Mutating a minibinder against a thermonuclease family protein

The target is a thermonuclease family protein from Oscillatoriales, possibly a single domain of it.

Target sequence: MLRCTFLLSLLFVAACNAERLPTQRMFVQSINSGSAIDMMSQGQVYRVKLCGVDVAAKQDDRARKLLKKLTELADEEDKALVVVTVRSQGSTITAEVFAPTTNRDEEKSLNSELLAAGLARTSKENCPNQEAYQAIEQDAKERRVGLWGGR

Starting binder sequence: GRVVATKAKVYDDRKDDIKILSALVRLDRDSGDLTIFLLTKEDGGYPRNRIRAQVEDPEADLKTVIVRWKGRTLRVDIDFTNAEEVDDDD

Computed backbone of the complex, before any changes:
């Protein structure tokens, strides 16, 4: 897909943008919902929605508490989360989000942890780790946690 | 030489309490630096694990990389032919 169908004049060049799925490091501002976090990067606030998962209203409070727990280390130590963008529109980003742990080579997958706790269902989105999300959801069903065990 | 990313196939030589659920890789074609991101099921959750390696021929698209990780040997099969060019901020 190339918007530059011709490159004839410097004054009239139609810009061709090769969009990349940027990975960004962003700081938590607030937990907006059980599946969205308001985050700051370079002075801009974005609404970051967790790719590939759906959190129903009934699970929202528990999901928000889990997200707060998972991001607590980053907040306390002024560390960024890793935001792997799947798509963006304006100030809204859909992404896979990873929070730091005390081990710099391991990060918590927020998307995965919601599913593992039975606080979300997988969606139809094709996120980079979507197959893993489906497996994690299936494991949560088999363990009968959250959504899958009634209460 | 730029940073490219794609999915990888991982073959694990152990059957224990760690299960590899997915593997994504990034290769810096200028430096030969390879980063392998494993999403796993482990005691304590579903972390993303970062493994760093070096490749000898960063321009080749087909790669098999052998790494030691958490006491096991992983074979990582990668095909960068249609890999997406990415930002190097991960």
């Amino acid at each position: 897909m190339l918007r530059c169908t011709f490159l004839l004049s410097l004054l009239f060049v139609a810009a061709c943008n090769a969009e990349r799925l940027p990975t960004q490091r962003m700081f938590v501002q607030s937990i907006n919902s059980g599946s969205a976090i308001d985050m700051m990067s370079q002075g801009q606030v974005y609404r970051v929605k967790l790719c590939g998962v759906d959190v129903a209203a009934k699970q929202d409070d528990r999901a928000r508490k889990l997200l707060k727990k998972l991001t607590e280390l980053a907040d306390e130590e002024d560390k960024a989360l890793v935001v792997v963008t799947v798509r963006s529109q304006g100030s809204t980003i859909t992404a896979e989000v990873f929070a730091p742990t005390t081990n710099r080579d391991e990060e918590k997958s927020l998307n995965s942890e919601l599913l593992a706790a039975g606080l979300a269902r997988t969606s139809k989105e094709n996120c980079p780790n979507q197959e893993a999300y489906q497996a994690i959801e299936q494991d949560a069903k088999e363990r009968r946690v959250g959504l899958w065990g009634g209460r | 030489g730029r940073v490219v990313a794609t999915k990888a196939k991982v073959y694990d030589d152990r059957k224990d309490d760690i299960k590899i659920l997915s593997a994504l890789v990034r290769l810096d074609r200028d430096s030969g630096d390879l980063t392998i991101f494993l999403l796993t099921k482990e005691d304590g959750g579903y972390p993303r694990n970062r493994i760093r390696a070096q490749v000898e021929d960063p321009e080749a698209d087909l790669k098999t990389v052998i790494v030691r990780w958490k006491g096991r040997t992983l074979r990582v099969d990668i095909d960068f032919t249609n890999a997406e060019e990415v930002d190097d901020d991960d």

Every structure and binding outcome here comes from computation, not from experiment.

Candidate 1 carries p.Arg48Glu. In strand 5 of the binder, Arg48 rests against target Phe98 and holds target Glu107 through a salt bridge and backbone hydrogen bonding. For binding to the target, is this an upgrade or a downgrade?

Result: A predicted downgrade. The binder adopts a different pose, in which Glu48 has no stable contact. Reversing the charge probably turns attraction to Glu107 into repulsion. The starting design remains the parent sequence, the best so far and the basis for comparison.

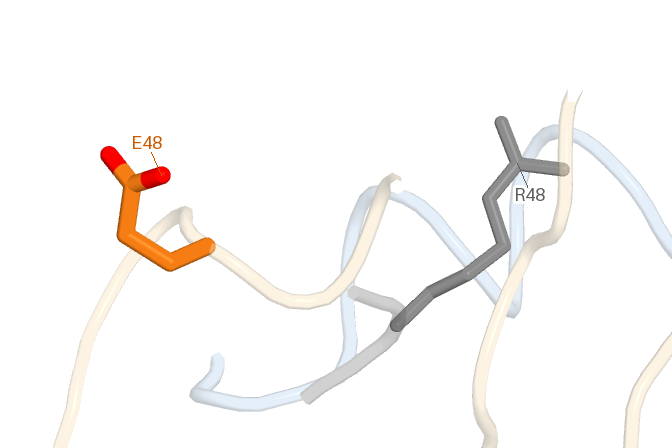
The p.Arg48Glu site, with the old binder overlaid on the new pose, the old side chain gray, the new one orange and no target residue (otherwise blue) near enough to draw. Each close-up shows one of several predicted models, with close polar atoms joined by dashes; only those that persist from model to model count as bonds in the text.

Candidate 2 carries p.Arg26Ile. Binder Arg26, in strand 3, hydrogen bonds to target Thr23. Is the mutation tolerated without loss of affinity?

Result: No, predicted affinity falls. Isoleucine cannot form that side-chain bond and finds no lasting partner. Binder Asp89 and Asp90 also release target Arg25 and Thr23, and new bonds to target Arg104 and Arg20 apparently do not compensate.

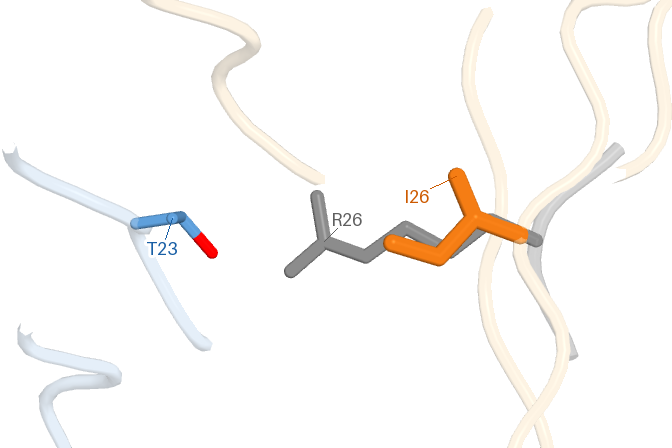
The p.Arg26Ile site with target Thr23.

Candidate 3 carries p.Tyr46Val. Binder Tyr46, in strand 5, lies against the target's helical residues Ala116 and Ile136, hydrogen bonds to Asp139 and makes a backbone hydrogen bond to Glu113. True or false: this mutation weakens binding.

Result: True, binding is predicted to weaken. Val46 keeps the Glu113 bond and touches Ser112, Glu113 and Ile136, but loses Ala116 and Asp139. Binder Lys7 gains a bond to the target's Pro128 backbone, while binder Lys41 comes near the like-charged target Arg143. A short, branched side chain probably fills this site less well.

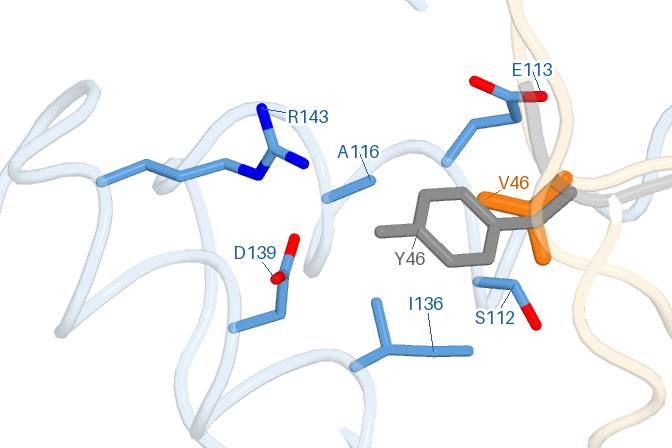
The p.Tyr46Val site with target Ser112, Glu113, Ala116, Ile136, Asp139 and Arg143.

Candidate 4 carries p.Arg48His, replacing the arginine that engages target Phe98 and Glu107. With this mutation in place, is binding predicted to drop?

Result: Yes, it is predicted to drop sharply. No reliable pose emerges, so the new contacts are unknown. Histidine is shorter and mostly uncharged, and probably cannot serve both partners as arginine does.

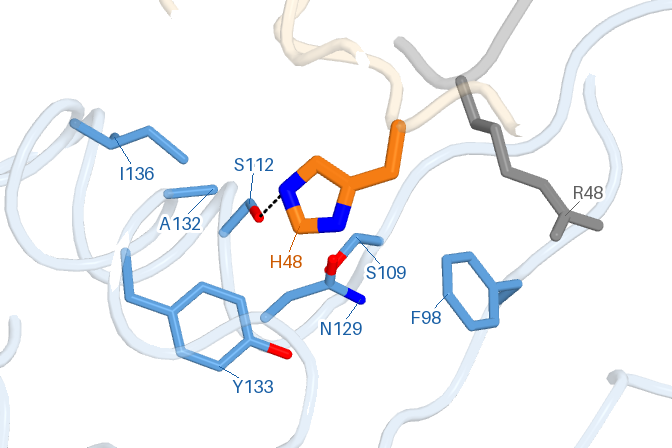
The p.Arg48His site with target residues including Phe98, Ser109, Ser112 and Tyr133.

Candidate 5 carries p.Glu85Asp. Glu85, in a binder loop, forms a salt bridge with target Arg20. Which word fits this variant's binding: stronger or weaker?

Result: Weaker, by prediction. Asp85 only grazes target Arg20 and Leu21, while binder Pro47 settles against target Glu106. Aspartate keeps the charge but is one carbon shorter, so it may lack the reach for the bridge that this parent sequence forms.

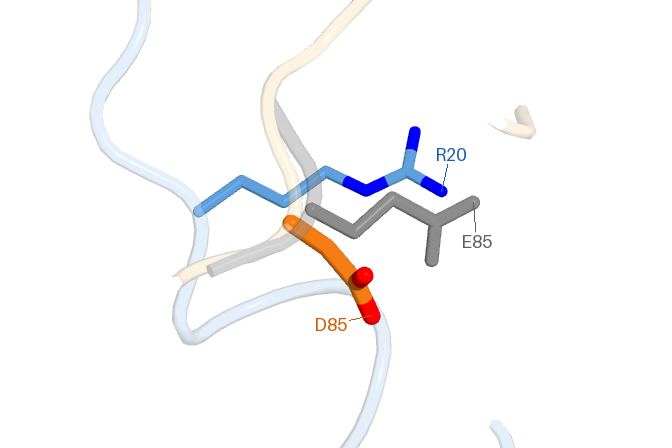
The p.Glu85Asp site with target Arg20.

Candidate 6 carries p.Tyr46Ser, replacing the tyrosine that contacts target Glu113, Ala116, Ile136 and Asp139. Is this an upgrade or a downgrade for binding?

Result: A large predicted downgrade, with no trustworthy pose. Serine is small and polar, and probably leaves the nonpolar surface of Ile136 uncovered, whereas valine still reaches it.

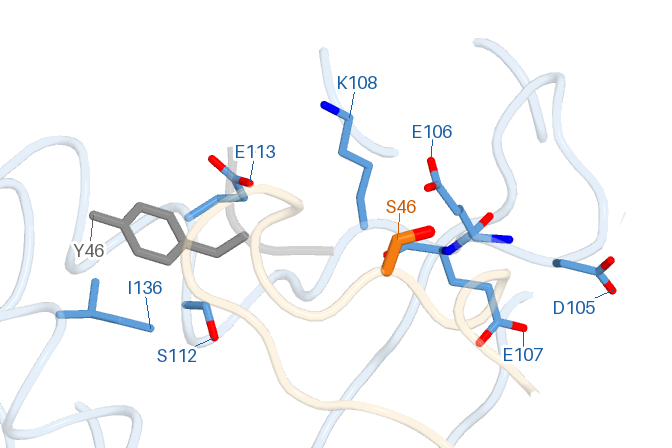
The p.Tyr46Ser variant overlaid on the parent sequence's pose, with target residues including Ser112, Glu113 and Ile136.

Candidate 7 carries p.Tyr46Glu, at the same binder position against target Ala116 and Ile136, between Glu113 and Asp139. Is it tolerated without loss of affinity?

Result: No, much of the predicted affinity is lost. The binder docks differently, and Glu46 holds no steady contact. A negative charge is likely unwelcome on a nonpolar patch flanked by acidic residues.

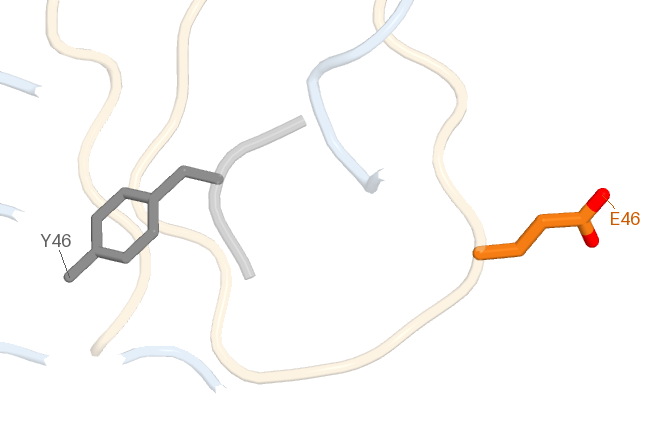
The p.Tyr46Glu site, with the old binder overlaid on the new pose and no target residue near enough to draw.

Candidate 8 carries p.Arg48Lys, exchanging one positive residue for another where the binder meets target Phe98 and Glu107. True or false: the variant binds more weakly.

Result: True, it is predicted to bind far more weakly, and its pose is uncertain. Positive charge alone appears insufficient. Arginine's flat guanidinium group can lie against a ring and donate hydrogen bonds in several directions, which lysine's compact amino group may fail to match.

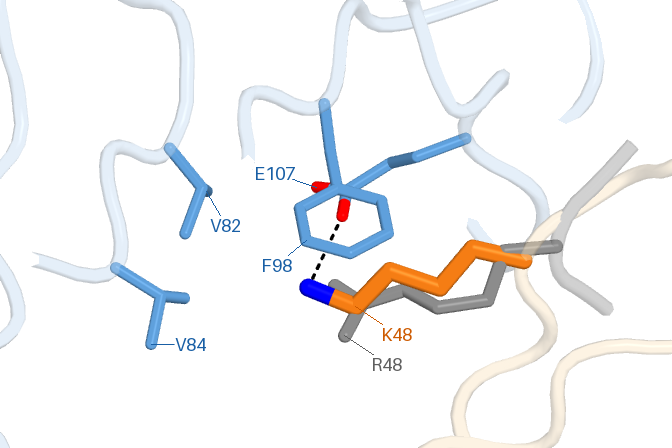
The p.Arg48Lys site with target Val82, Val84, Phe98 and Glu107.

Candidate 9 carries p.Ala60Glu. Ala60 sits in a binder loop and has no regular contact with the target. Once it is mutated, is binding predicted to drop?

Result: No, it is predicted to rise. Glu60 also stays clear of the target, and the only new contact is binder Asp87 against target Arg20. The contacts do not really explain the gain. This candidate becomes the parent sequence.

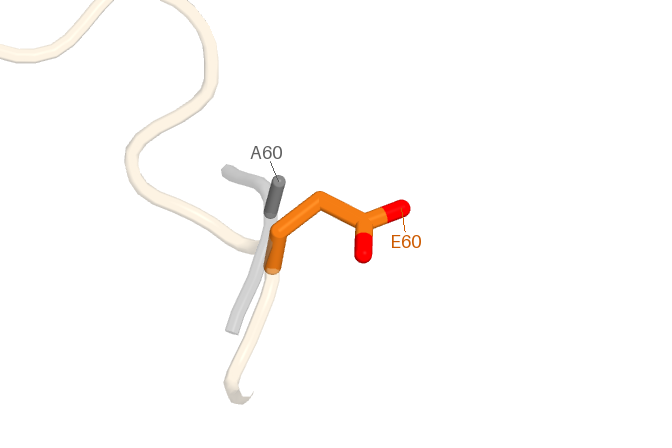
The p.Ala60Glu site, with no target residue near enough to draw.

Candidate 10 adds p.Arg48Asn to that parent sequence. Binder Arg48 touches target Phe98 and binds Glu107 by both side chain and backbone. Is the variant's binding stronger or weaker?

Result: Much weaker, in the model. Asn48 still touches both residues and keeps the backbone bonding, but the salt bridge is gone and the pose shifts. Binder Asp87 and Asp90 lose target Arg20 and Thr23, and binder Arg52 nears the like-charged target Arg104. Taken together, the substitutions here suggest that arginine's charge, length and shape are needed in combination.

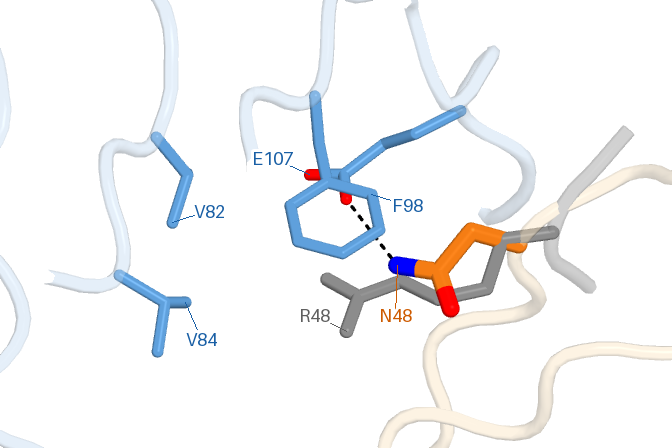
The p.Arg48Asn site with target Val82, Val84, Phe98 and Glu107.

Candidate 11 carries p.Pro47Phe. Binder Pro47, in strand 5, only brushes target Glu107. For binding, is this an upgrade or a downgrade?

Result: A predicted upgrade. Phe47 lies across target Thr101, Glu106, Glu107 and Lys108. Binder Gly44 gains a backbone hydrogen bond to Lys108, and binder Tyr46 pairs its backbone with target Ser109 and touches Ser112, though it gives up its bond to Asp139.

The ring probably covers the nonpolar stems of these polar target residues. Proline also lacks a backbone NH and fits strands poorly, so removing it may help the binder's strand align with the target's. The parent sequence now carries p.Pro47Phe and p.Ala60Glu.

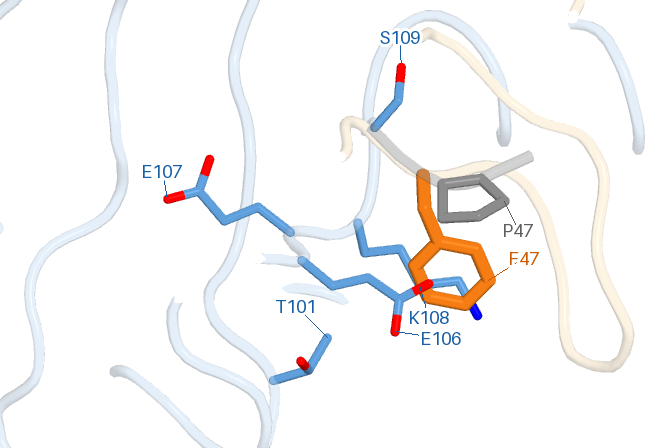
The p.Pro47Phe site with target Thr101, Glu106, Glu107, Lys108 and Ser109.

Candidate 12 carries p.Asp89Ser. In the current parent sequence, Asp89 lies in the binder's tail with no steady target partner. Is the mutation tolerated without loss of affinity?

Result: Yes, predicted affinity is about unchanged. Ser89 makes only glancing contact with target Thr23, suggesting that this position now contributes little. The mutation is not kept.

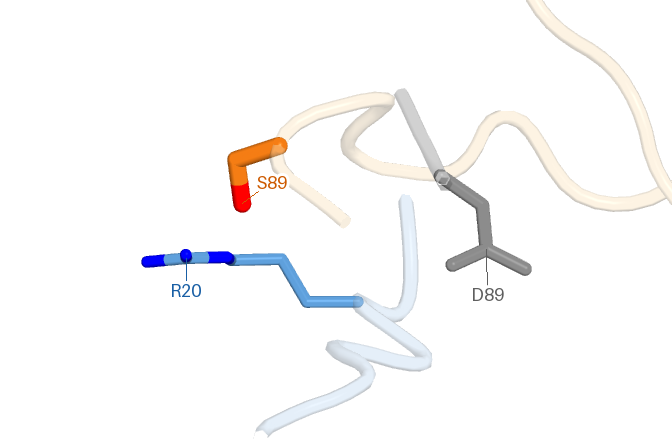
The p.Asp89Ser site, with the old binder overlaid on the new pose and target Arg20 drawn.

Candidate 13 carries p.Leu21Phe. Binder Leu21, in strand 3, sits against Ala132 and Ile136 on a target helix. True or false: the mutation weakens binding.

Result: False; predicted binding hardly moves. Phe21 keeps these contacts and adds target Ala135, while binder Leu39 reaches target Tyr133. Binder Lys19 replaces Lys41 in the salt bridge to target Asp139. The patch seems to accept either hydrophobic residue without rewarding extra bulk, and Leu21 stays.

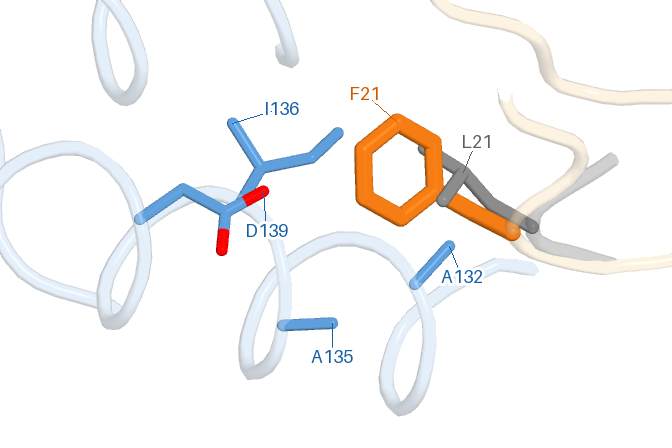
The p.Leu21Phe site with target Ala132, Ala135, Ile136 and Asp139.

Candidate 14 carries p.Glu42Asp. Binder Glu42, in strand 4, lies near the like-charged target Glu106. If it is shortened this way, is binding predicted to drop?

Result: No, it is predicted to stay level. Asp42 remains close to Glu106, so any repulsion probably persists. Binder Leu21 loses target Ala132 and binder Lys41 loses target Asp139, at no evident cost. The parent sequence stands.

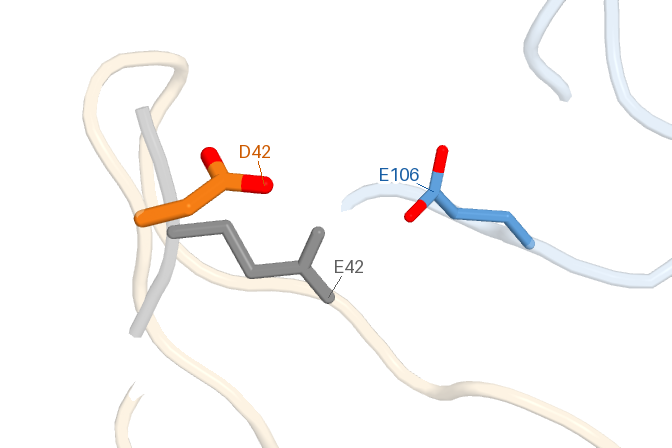
The p.Glu42Asp site with target Glu106.

Candidate 15 carries p.Tyr46Gln. Binder Tyr46 now rests on target Ser112, Ala116 and Ile136, with backbone hydrogen bonds to Ser109 and Glu113. Is the variant's binding stronger or weaker?

Result: Neither; it is predicted to be about equal. Gln46 keeps all but the Ala116 contact. Binder Leu39 gains target Ala132, and binder Asn49 loses target Glu106. Glutamine is longer than valine or serine and lacks glutamate's charge, which may let it fill the site adequately. However, only glutamine is tested alongside Phe47, which may itself make the position more forgiving. Tyr46 stays.

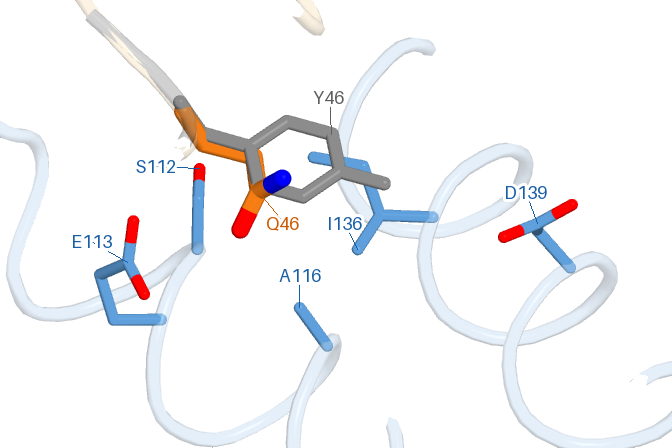
The p.Tyr46Gln site with target Ser112, Glu113, Ala116, Ile136 and Asp139.

Candidate 16 carries p.Glu85Leu. In this parent sequence, binder Glu85 only skims target Arg20. Is the mutation an upgrade or a downgrade?

Result: Neither; the prediction is a sideways move. Leu85 has no persistent contact. With the salt bridge already absent, removing the charge probably costs little. The mutation is not kept.

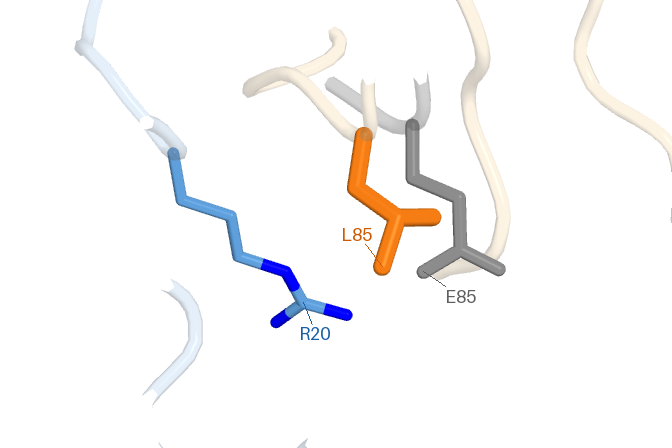
The p.Glu85Leu site with target Arg20.

Candidate 17 carries p.Glu85Asp, this time alongside Phe47 and Glu60, with binder Glu85 lightly touching target Arg20. Is it tolerated without loss of affinity?

Result: Yes, predicted affinity holds about steady, and Asp85 makes no lasting contact. The same mutation lowers predicted binding in the starting design, probably because there it has a salt bridge to break. The parent sequence is unchanged.

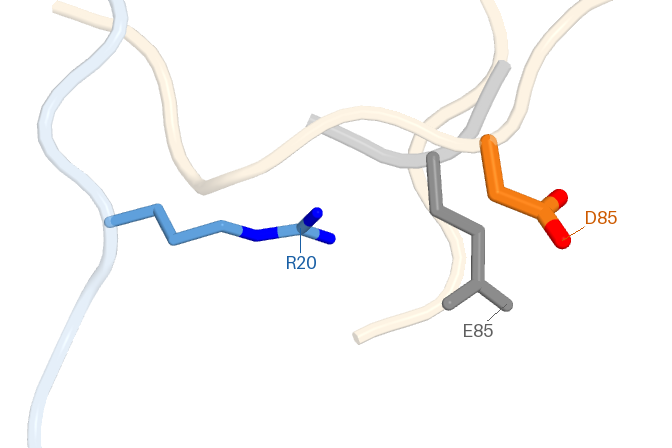
The p.Glu85Asp site in the Phe47 and Glu60 background, with target Arg20.

The best design overall is candidate 11, which combines p.Pro47Phe and p.Ala60Glu. It is predicted to bind far better than the starting design, and its interface is modelled with confidence.

Final binder sequence: GRVVATKAKVYDDRKDDIKILSALVRLDRDSGDLTIFLLTKEDGGYFRNRIRAQVEDPEEDLKTVIVRWKGRTLRVDIDFTNAEEVDDDD

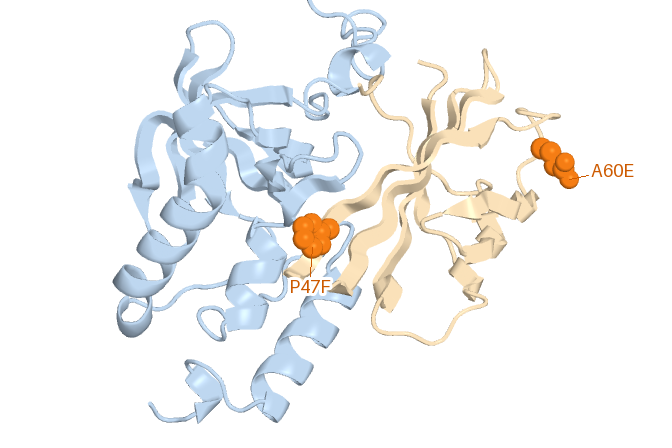
The final complex, with the target pale blue, the binder pale orange and the side chains that differ from the start as orange spheres.

The predictions favor a binder whose strand 5 pairs backbone to backbone with the target from Asp105 to Ser109. On that strand, they favor arginine at position 48 for target Phe98 and Glu107, and phenylalanine over proline at 47. Position 46 appears to need a long, uncharged side chain against target Ser112 and Ile136: tyrosine, or glutamine when Phe47 is present. Binder position 21 accepts leucine or phenylalanine against target Ala132 and Ile136.

Around this core, the modelled interface meets acidic target residues with basic binder ones: Arg50 and Arg52 at Asp105, Lys70 at Glu106 and Lys41 at Asp139, although these binder positions are not themselves mutated. Glu60 is favored for reasons that remain unclear, and positions 85 and 89 seem to matter little in the final design. The predictions argue against replacing Arg48, even with lysine, against small or acidic residues at 46, and, at least in the starting design, against isoleucine in place of Arg26.